# Editing an antibody Fv against ribosomal protein uS8

The target is small ribosomal subunit protein uS8 from Hyperthermus butylicus.

Target sequence: MVMLDTLANAMAAIVNAEMRAKPEVIIMPASKLIANVLRVMQREGYIGEFEYIDDGRWGKIRVRLLGRINKAGVIKPRFSVKYKDLIRMPDWLRKYLPSRDIGILIISTSQGVMSHREAIQRRIGGVLLAYVY

Starting Fv, numbered sequentially along each chain: VH: QVQLQESGPGLVKPSQTLSLTCSFSGFSLSTDGVGVGWIRQPSGKGLEWLAHINWEDKKYYNPSLKSRLTISKDTSKNQVSLKITSVTAADTAVYFCAREQGLNDGYDSWGQGTLVTVSS VL: DIQMTQSTSSLSASVGDRVTITCRASQSIRFLLNWYQQKPGKAVKLLIYWADWLQSGVPSRFSGSGSGTDYTLTISSLQQEDFATYFCQQSRSRLRTFGQGTKLEIK

Predicted starting complex, target first:
Amino acid sequence: MVMLDTLANAMAAIVNAEMRAKPEVIIMPASKLIANVLRVMQREGYIGEFEYIDDGRWGKIRVRLLGRINKAGVIKPRFSVKYKDLIRMPDWLRKYLPSRDIGILIISTSQGVMSHREAIQRRIGGVLLAYVY
Amino acid sequence: QVQLQESGPGLVKPSQTLSLTCSFSGFSLSTDGVGVGWIRQPSGKGLEWLAHINWEDKKYYNPSLKSRLTISKDTSKNQVSLKITSVTAADTAVYFCAREQGLNDGYDSWGQGTLVTVSS
Amino acid sequence: DIQMTQSTSSLSASVGDRVTITCRASQSIRFLLNWYQQKPGKAVKLLIYWADWLQSGVPSRFSGSGSGTDYTLTISSLQQEDFATYFCQQSRSRLRTFGQGTKLEIK
């Protein structure tokens, strides 16, 4: 059985729409995981507003695009990182971003889904989900 | 810095039309995603959503009250108005206006409310 | 219509208590659930939106959880300023509906 990765599909849909200079993209199905990742991207300025659309089924999310995403994707496998890994940025973690100061890693933590910069401020680690730059 | 303030007549006689105005500052209804809604609360009771108007001038009404409600906006004056026709004692409540910045994101700024009493 | 039910209308607690307030929807609202705090003489305050997103300026002792039809608001260590009435509200449909409220009182 092929496992459907809806977060990976959502990230790919966003990047593909950005490359075509589209003003928005519709992501389906909606999920809380996807919404949490989108909230981080919005707070970091990569996307605009997004909204849930009730279609009577699994739901959709409409996302306004700002043309600010060069690349984005999921991190597989979803392995854990410690606070110390986030501040040191070893090569195996650094490879997801073009530099230490550009882009974000999106991390699921006990305090919610957040960027690696916010996780560093809170001195916590978590499970890697995605990258955006 | 975001502020909303309700104004209304205080006292209204049965069968008359209740007119309410929400004046706000610190945001604009021309901003994408922004809307203003009206919510009321009878004494000692819960909140009842009445109506909502968004930046595209789309209007949404509580279906149980729709025939009696009219919402409108004046973007240049930063005002939203609500009219309720044919009022009865059941319309006695504190009336609030509130801002919503994103669809589905809830009302993140509320006015203090204005009491309206329907009495002969 | 999506009806929202807060089965507890009043709850007594002491400062320092962990308090949980529940809310049930008549049908799935996914995660489109907001929590509000109301105090006499003050504007209503948004605490939580999209089930568990903390609104800016809200103390971290407040948290939300739930999915589908069942949602909770938790105050991890109750403070004196937290005695208020709490409302849930669904925003899955354009017709927003509120729960009846739960009044949190001093024991």

All structures and binding effects described here are computed predictions, not laboratory measurements.

## Light-chain CDR-L1

Problem: Light-chain F31 rests against target S31, K32 and Y52. Is predicted binding better or worse after F to D at position 31?

Solution: Far worse than the starting design, our reference. No reliable pose emerges, probably because a small, charged aspartate cannot replace the ring's packing.

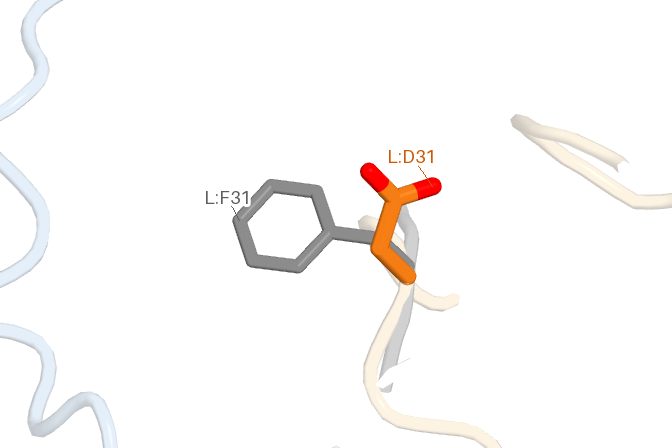
Light-chain F to D at position 31, old binder overlaid on the new pose, with the old side chain gray, the new orange, and no target residue (otherwise blue) within range. The close-ups each come from a single predicted structure, whose polar contacts are dashed; the description keeps to bonds found in a majority of the models.

Problem: Light-chain R30 lies against target Y52 and W58 and hydrogen-bonds to the backbone of R57 and W58. Does R to I at position 30 gain or lose predicted affinity?

Solution: It loses a great deal, leaving the binder's placement uncertain. Short, branched isoleucine may lack the reach and flat surface that arginine offers this aromatic patch.

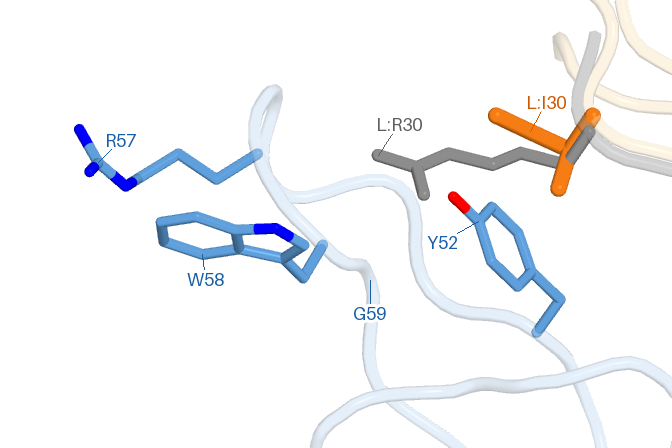
Light-chain R to I at position 30, with target Y52, R57, W58 and G59.

Problem: Light-chain L32 also contacts target Y52. Would L to F at position 32 strengthen the modelled grip?

Solution: No, it weakens sharply, and no dependable pose remains. The larger ring may crowd Y52.

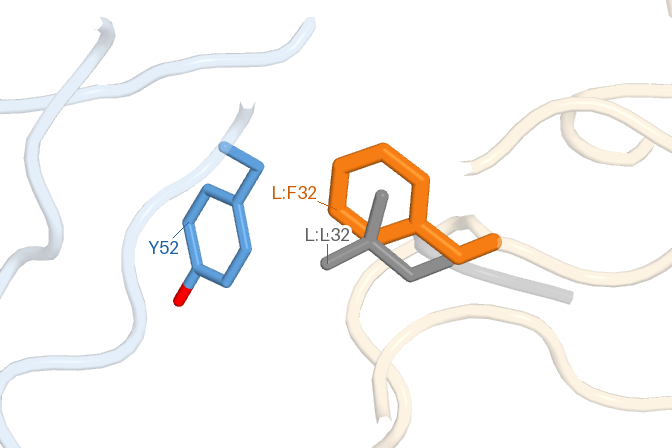
Light-chain L to F at position 32, with target Y52.

## CDR-L2 and neighbouring loops

Problem: Light-chain A51 has no consistent target contact. What happens to binding with A to T at position 51?

Solution: Predicted binding improves, and this variant becomes the reference. Threonine only grazes target K32, which hardly explains the gain; it may steady the loop.

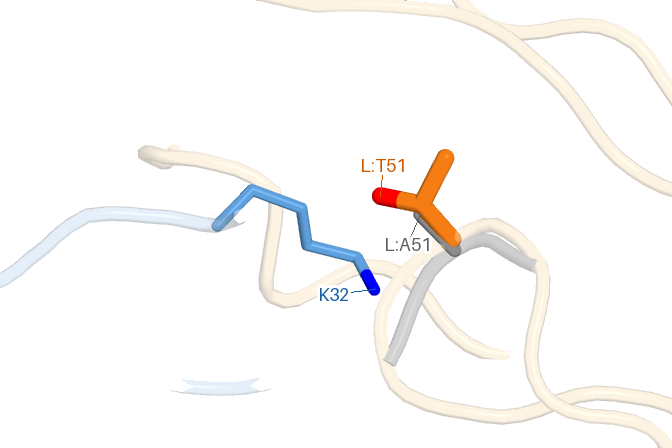
Light-chain A to T at position 51, with target K32.

Problem: Heavy-chain G102 makes no lasting target contact. Claim: G to A at position 102 leaves predicted binding about equal. True or false?

Solution: False; the variant is predicted to bind worse. Alanine brushes target E49 and F50, while heavy-chain D32 trades its salt bridge with target R64 for a backbone hydrogen bond. Glycine's small size or flexibility may help preserve that bridge.

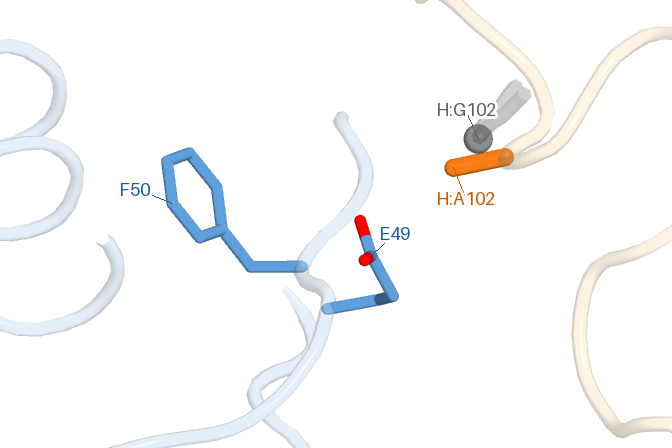
Heavy-chain G to A at position 102, with target E49 and F50.

Problem: Light-chain W53 sits against target A35, R39 and F50 and hydrogen-bonds to N36. What is the verdict on W to Y at position 53?

Solution: Highly detrimental to predicted binding, with no trustworthy pose. Tyrosine's single ring probably cannot reproduce tryptophan's combination of broad packing and hydrogen bonding.

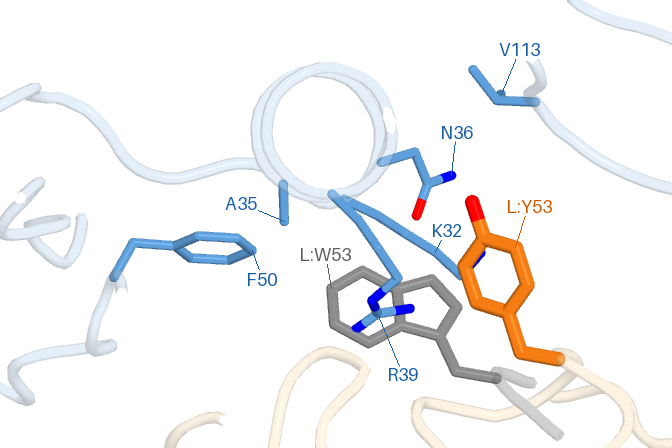
Light-chain W to Y at position 53, with target residues including A35, N36, R39 and F50.

Problem: In the current reference, light-chain R30 hydrogen-bonds to target Y52 and the R57 backbone. Would binding be better or worse after R to L at position 30?

Solution: Much worse, according to the prediction, which cannot place the binder reliably. Like isoleucine, leucine offers neither side-chain hydrogen bonds nor a flat face, which may explain both losses.

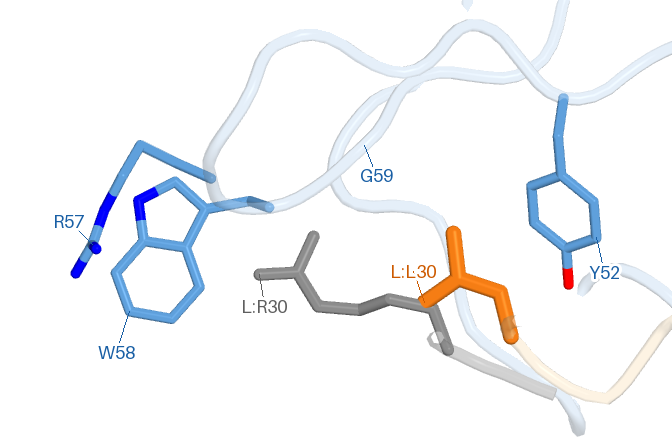
Light-chain R to L at position 30, with target Y52, R57, W58 and G59.

## The target's acidic strand and adjacent helix

Problem: Heavy-chain L103 touches target E51, while light-chain R94 has no regular target partner. Does combining heavy-chain L to T at position 103 with light-chain R to S at position 94 gain or lose affinity?

Solution: It gains greatly in predicted affinity, and both edits enter the reference. Threonine keeps the packing and adds a hydrogen bond to E51, serine makes no stable contact, and light-chain W50 loses its packing against target Y52. A polar residue plausibly suits this acidic strand better than leucine, but this variant alone cannot separate the edits.

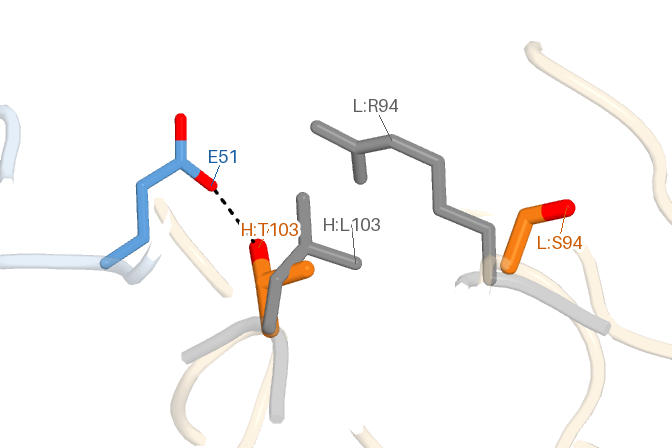
Heavy-chain L to T at position 103 and light-chain R to S at position 94, with target E51.

Problem: Light-chain W53 still contacts target A35, N36, R39 and F50. Would W to Q at position 53 strengthen the grip?

Solution: No, the modelled grip weakens. Glutamine keeps the N36 hydrogen bond and reaches target G112 and the V113 backbone, but the pose shifts. Heavy-chain T103 and N104 lose their hydrogen bonds to target E51 and Y52, and heavy-chain D32 approaches the like-charged target E49. Tryptophan's broad ring system probably holds the binder in register.

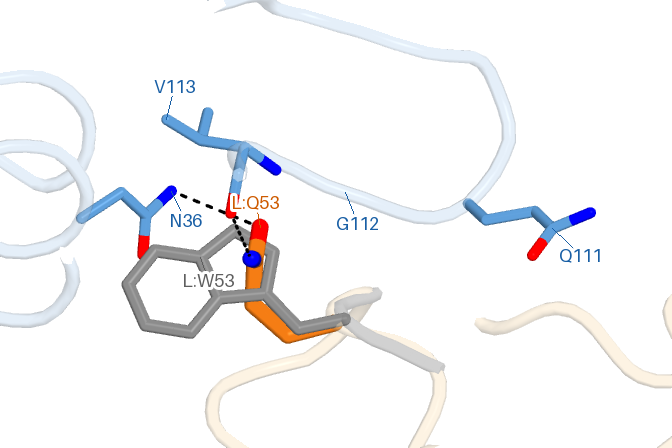
Light-chain W to Q at position 53, old binder overlaid on the new pose, with target N36, Q111, G112 and V113.

## CDR-H1 and CDR-L3

Problem: Heavy-chain D32 forms a salt bridge with target R64. What happens to binding with D to S at position 32?

Solution: Predicted binding deteriorates severely, and the pose becomes uncertain. Neutral serine cannot supply the charge pairing, which appears to be an anchor.

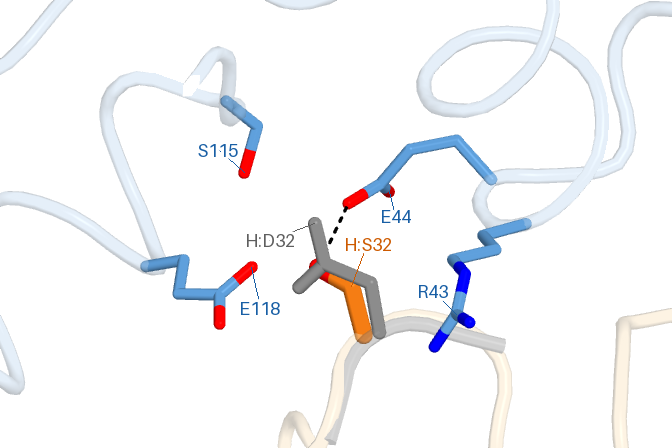
Heavy-chain D to S at position 32, old binder overlaid on the new pose, with target R43, E44, S115 and E118.

Problem: Light-chain S94 has no persistent target contact. Claim: reverting S to R at position 94 leaves predicted binding about equal. True or false?

Solution: True, and the reference keeps serine. Arginine finds no steady partner either, although contacts shift elsewhere, including a new salt bridge between heavy-chain E56 and target R64. This points to heavy-chain T103 as the main source of the earlier paired gain.

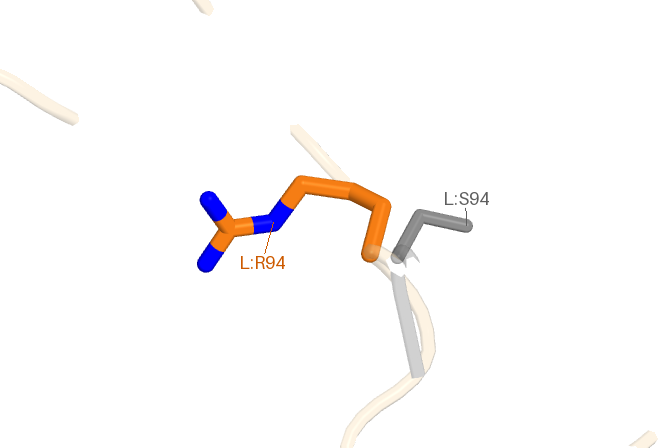
Light-chain S to R at position 94, with no target residue near enough to draw.

## CDR-H3 and CDR-L1

Problem: Heavy-chain T103 packs against target E51 and hydrogen-bonds to it. What is the verdict on T to K at position 103?

Solution: Neutral for predicted binding, so threonine stays. Lysine touches E51 without the hydrogen bond, while other contacts rearrange. Polarity may therefore matter more here than that particular bond.

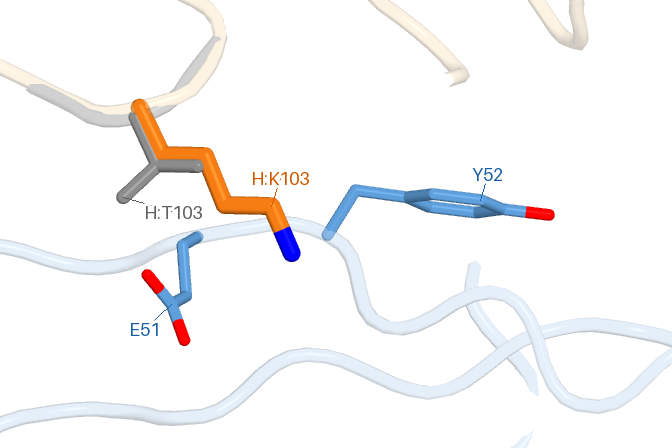
Heavy-chain T to K at position 103, with target E51 and Y52.

Problem: Heavy-chain D105 sits near target E49, which is also negative. Would binding be better or worse after D to N at position 105?

Solution: Better, by prediction, and the edit joins the reference. Asparagine makes no sustained target contact, so the likely benefit is relief from charge repulsion.

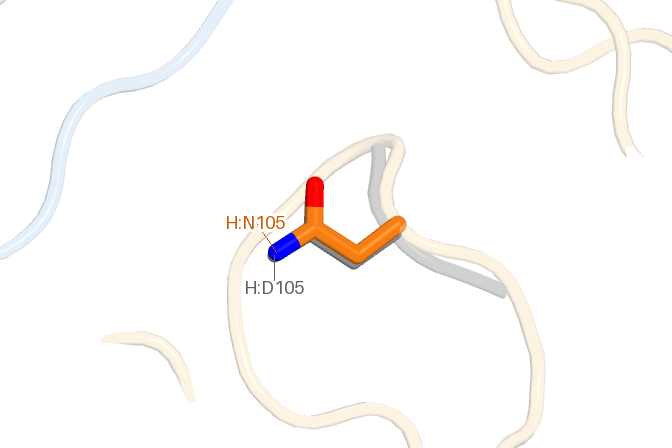
Heavy-chain D to N at position 105, with no target residue near enough to draw.

Problem: Heavy-chain Q101 hydrogen-bonds to target E49, and light-chain R30 engages target Y52, R57 and W58. Does heavy-chain Q to L at position 101, together with light-chain R to F at position 30, gain or lose affinity?

Solution: Neither; predicted affinity is roughly conserved, and the reference stands. Leucine loses the E49 bond, but heavy-chain T103 gains hydrogen bonds there. Phenylalanine settles against target A30, S31 and Y52, while light-chain F31 loses its packing with S31 and Y52. A flat ring may substitute for arginine where aliphatic side chains cannot, though the paired edits could mask each other.

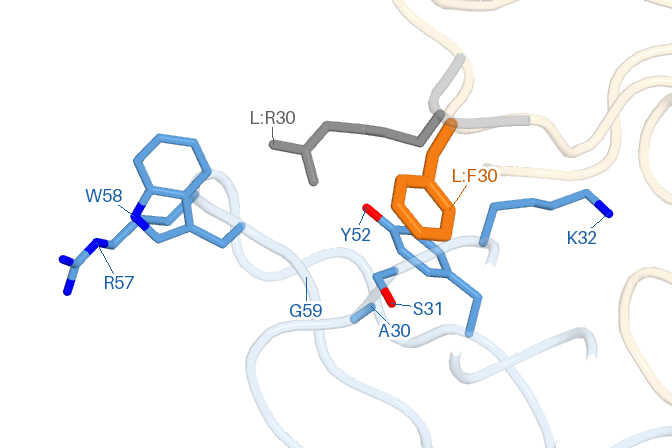
Light-chain R to F at position 30, with target residues including A30, S31, Y52 and W58.

## What the target wants

The best design is predicted to bind far better than the start. It carries light-chain A to T at position 51 and R to S at position 94, plus heavy-chain L to T at position 103 and D to N at position 105.

Final sequence: VH: QVQLQESGPGLVKPSQTLSLTCSFSGFSLSTDGVGVGWIRQPSGKGLEWLAHINWEDKKYYNPSLKSRLTISKDTSKNQVSLKITSVTAADTAVYFCAREQGTNNGYDSWGQGTLVTVSS VL: DIQMTQSTSSLSASVGDRVTITCRASQSIRFLLNWYQQKPGKAVKLLIYWTDWLQSGVPSRFSGSGSGTDYTLTISSLQQEDFATYFCQQSRSSLRTFGQGTKLEIK

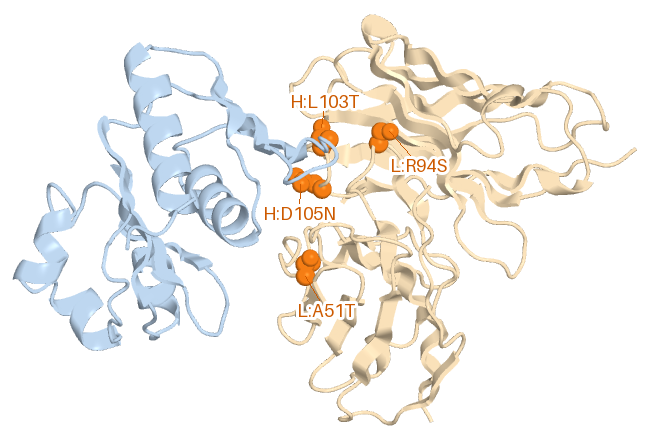
The final complex, with the target pale blue, the binder pale orange and the edited side chains as orange spheres.

The predictions favor light-chain R30, F31 and L32 around target Y52, and a broad light-chain W53 against target A35, N36, R39 and F50, supported by light-chain T51. Light-chain W50, D52 and R92 also contact the target but remain untested.

On the heavy chain, they favor acidic D32 opposite target R64, glycine at 102, a polar residue at 103 beside target E51, and neutral asparagine at 105.

They disfavor aliphatic residues at light-chain 30, aspartate at 31, a bulky ring at 32 and smaller side chains at 53, as well as losing the salt bridge to target R64 or placing negative charge near target E49.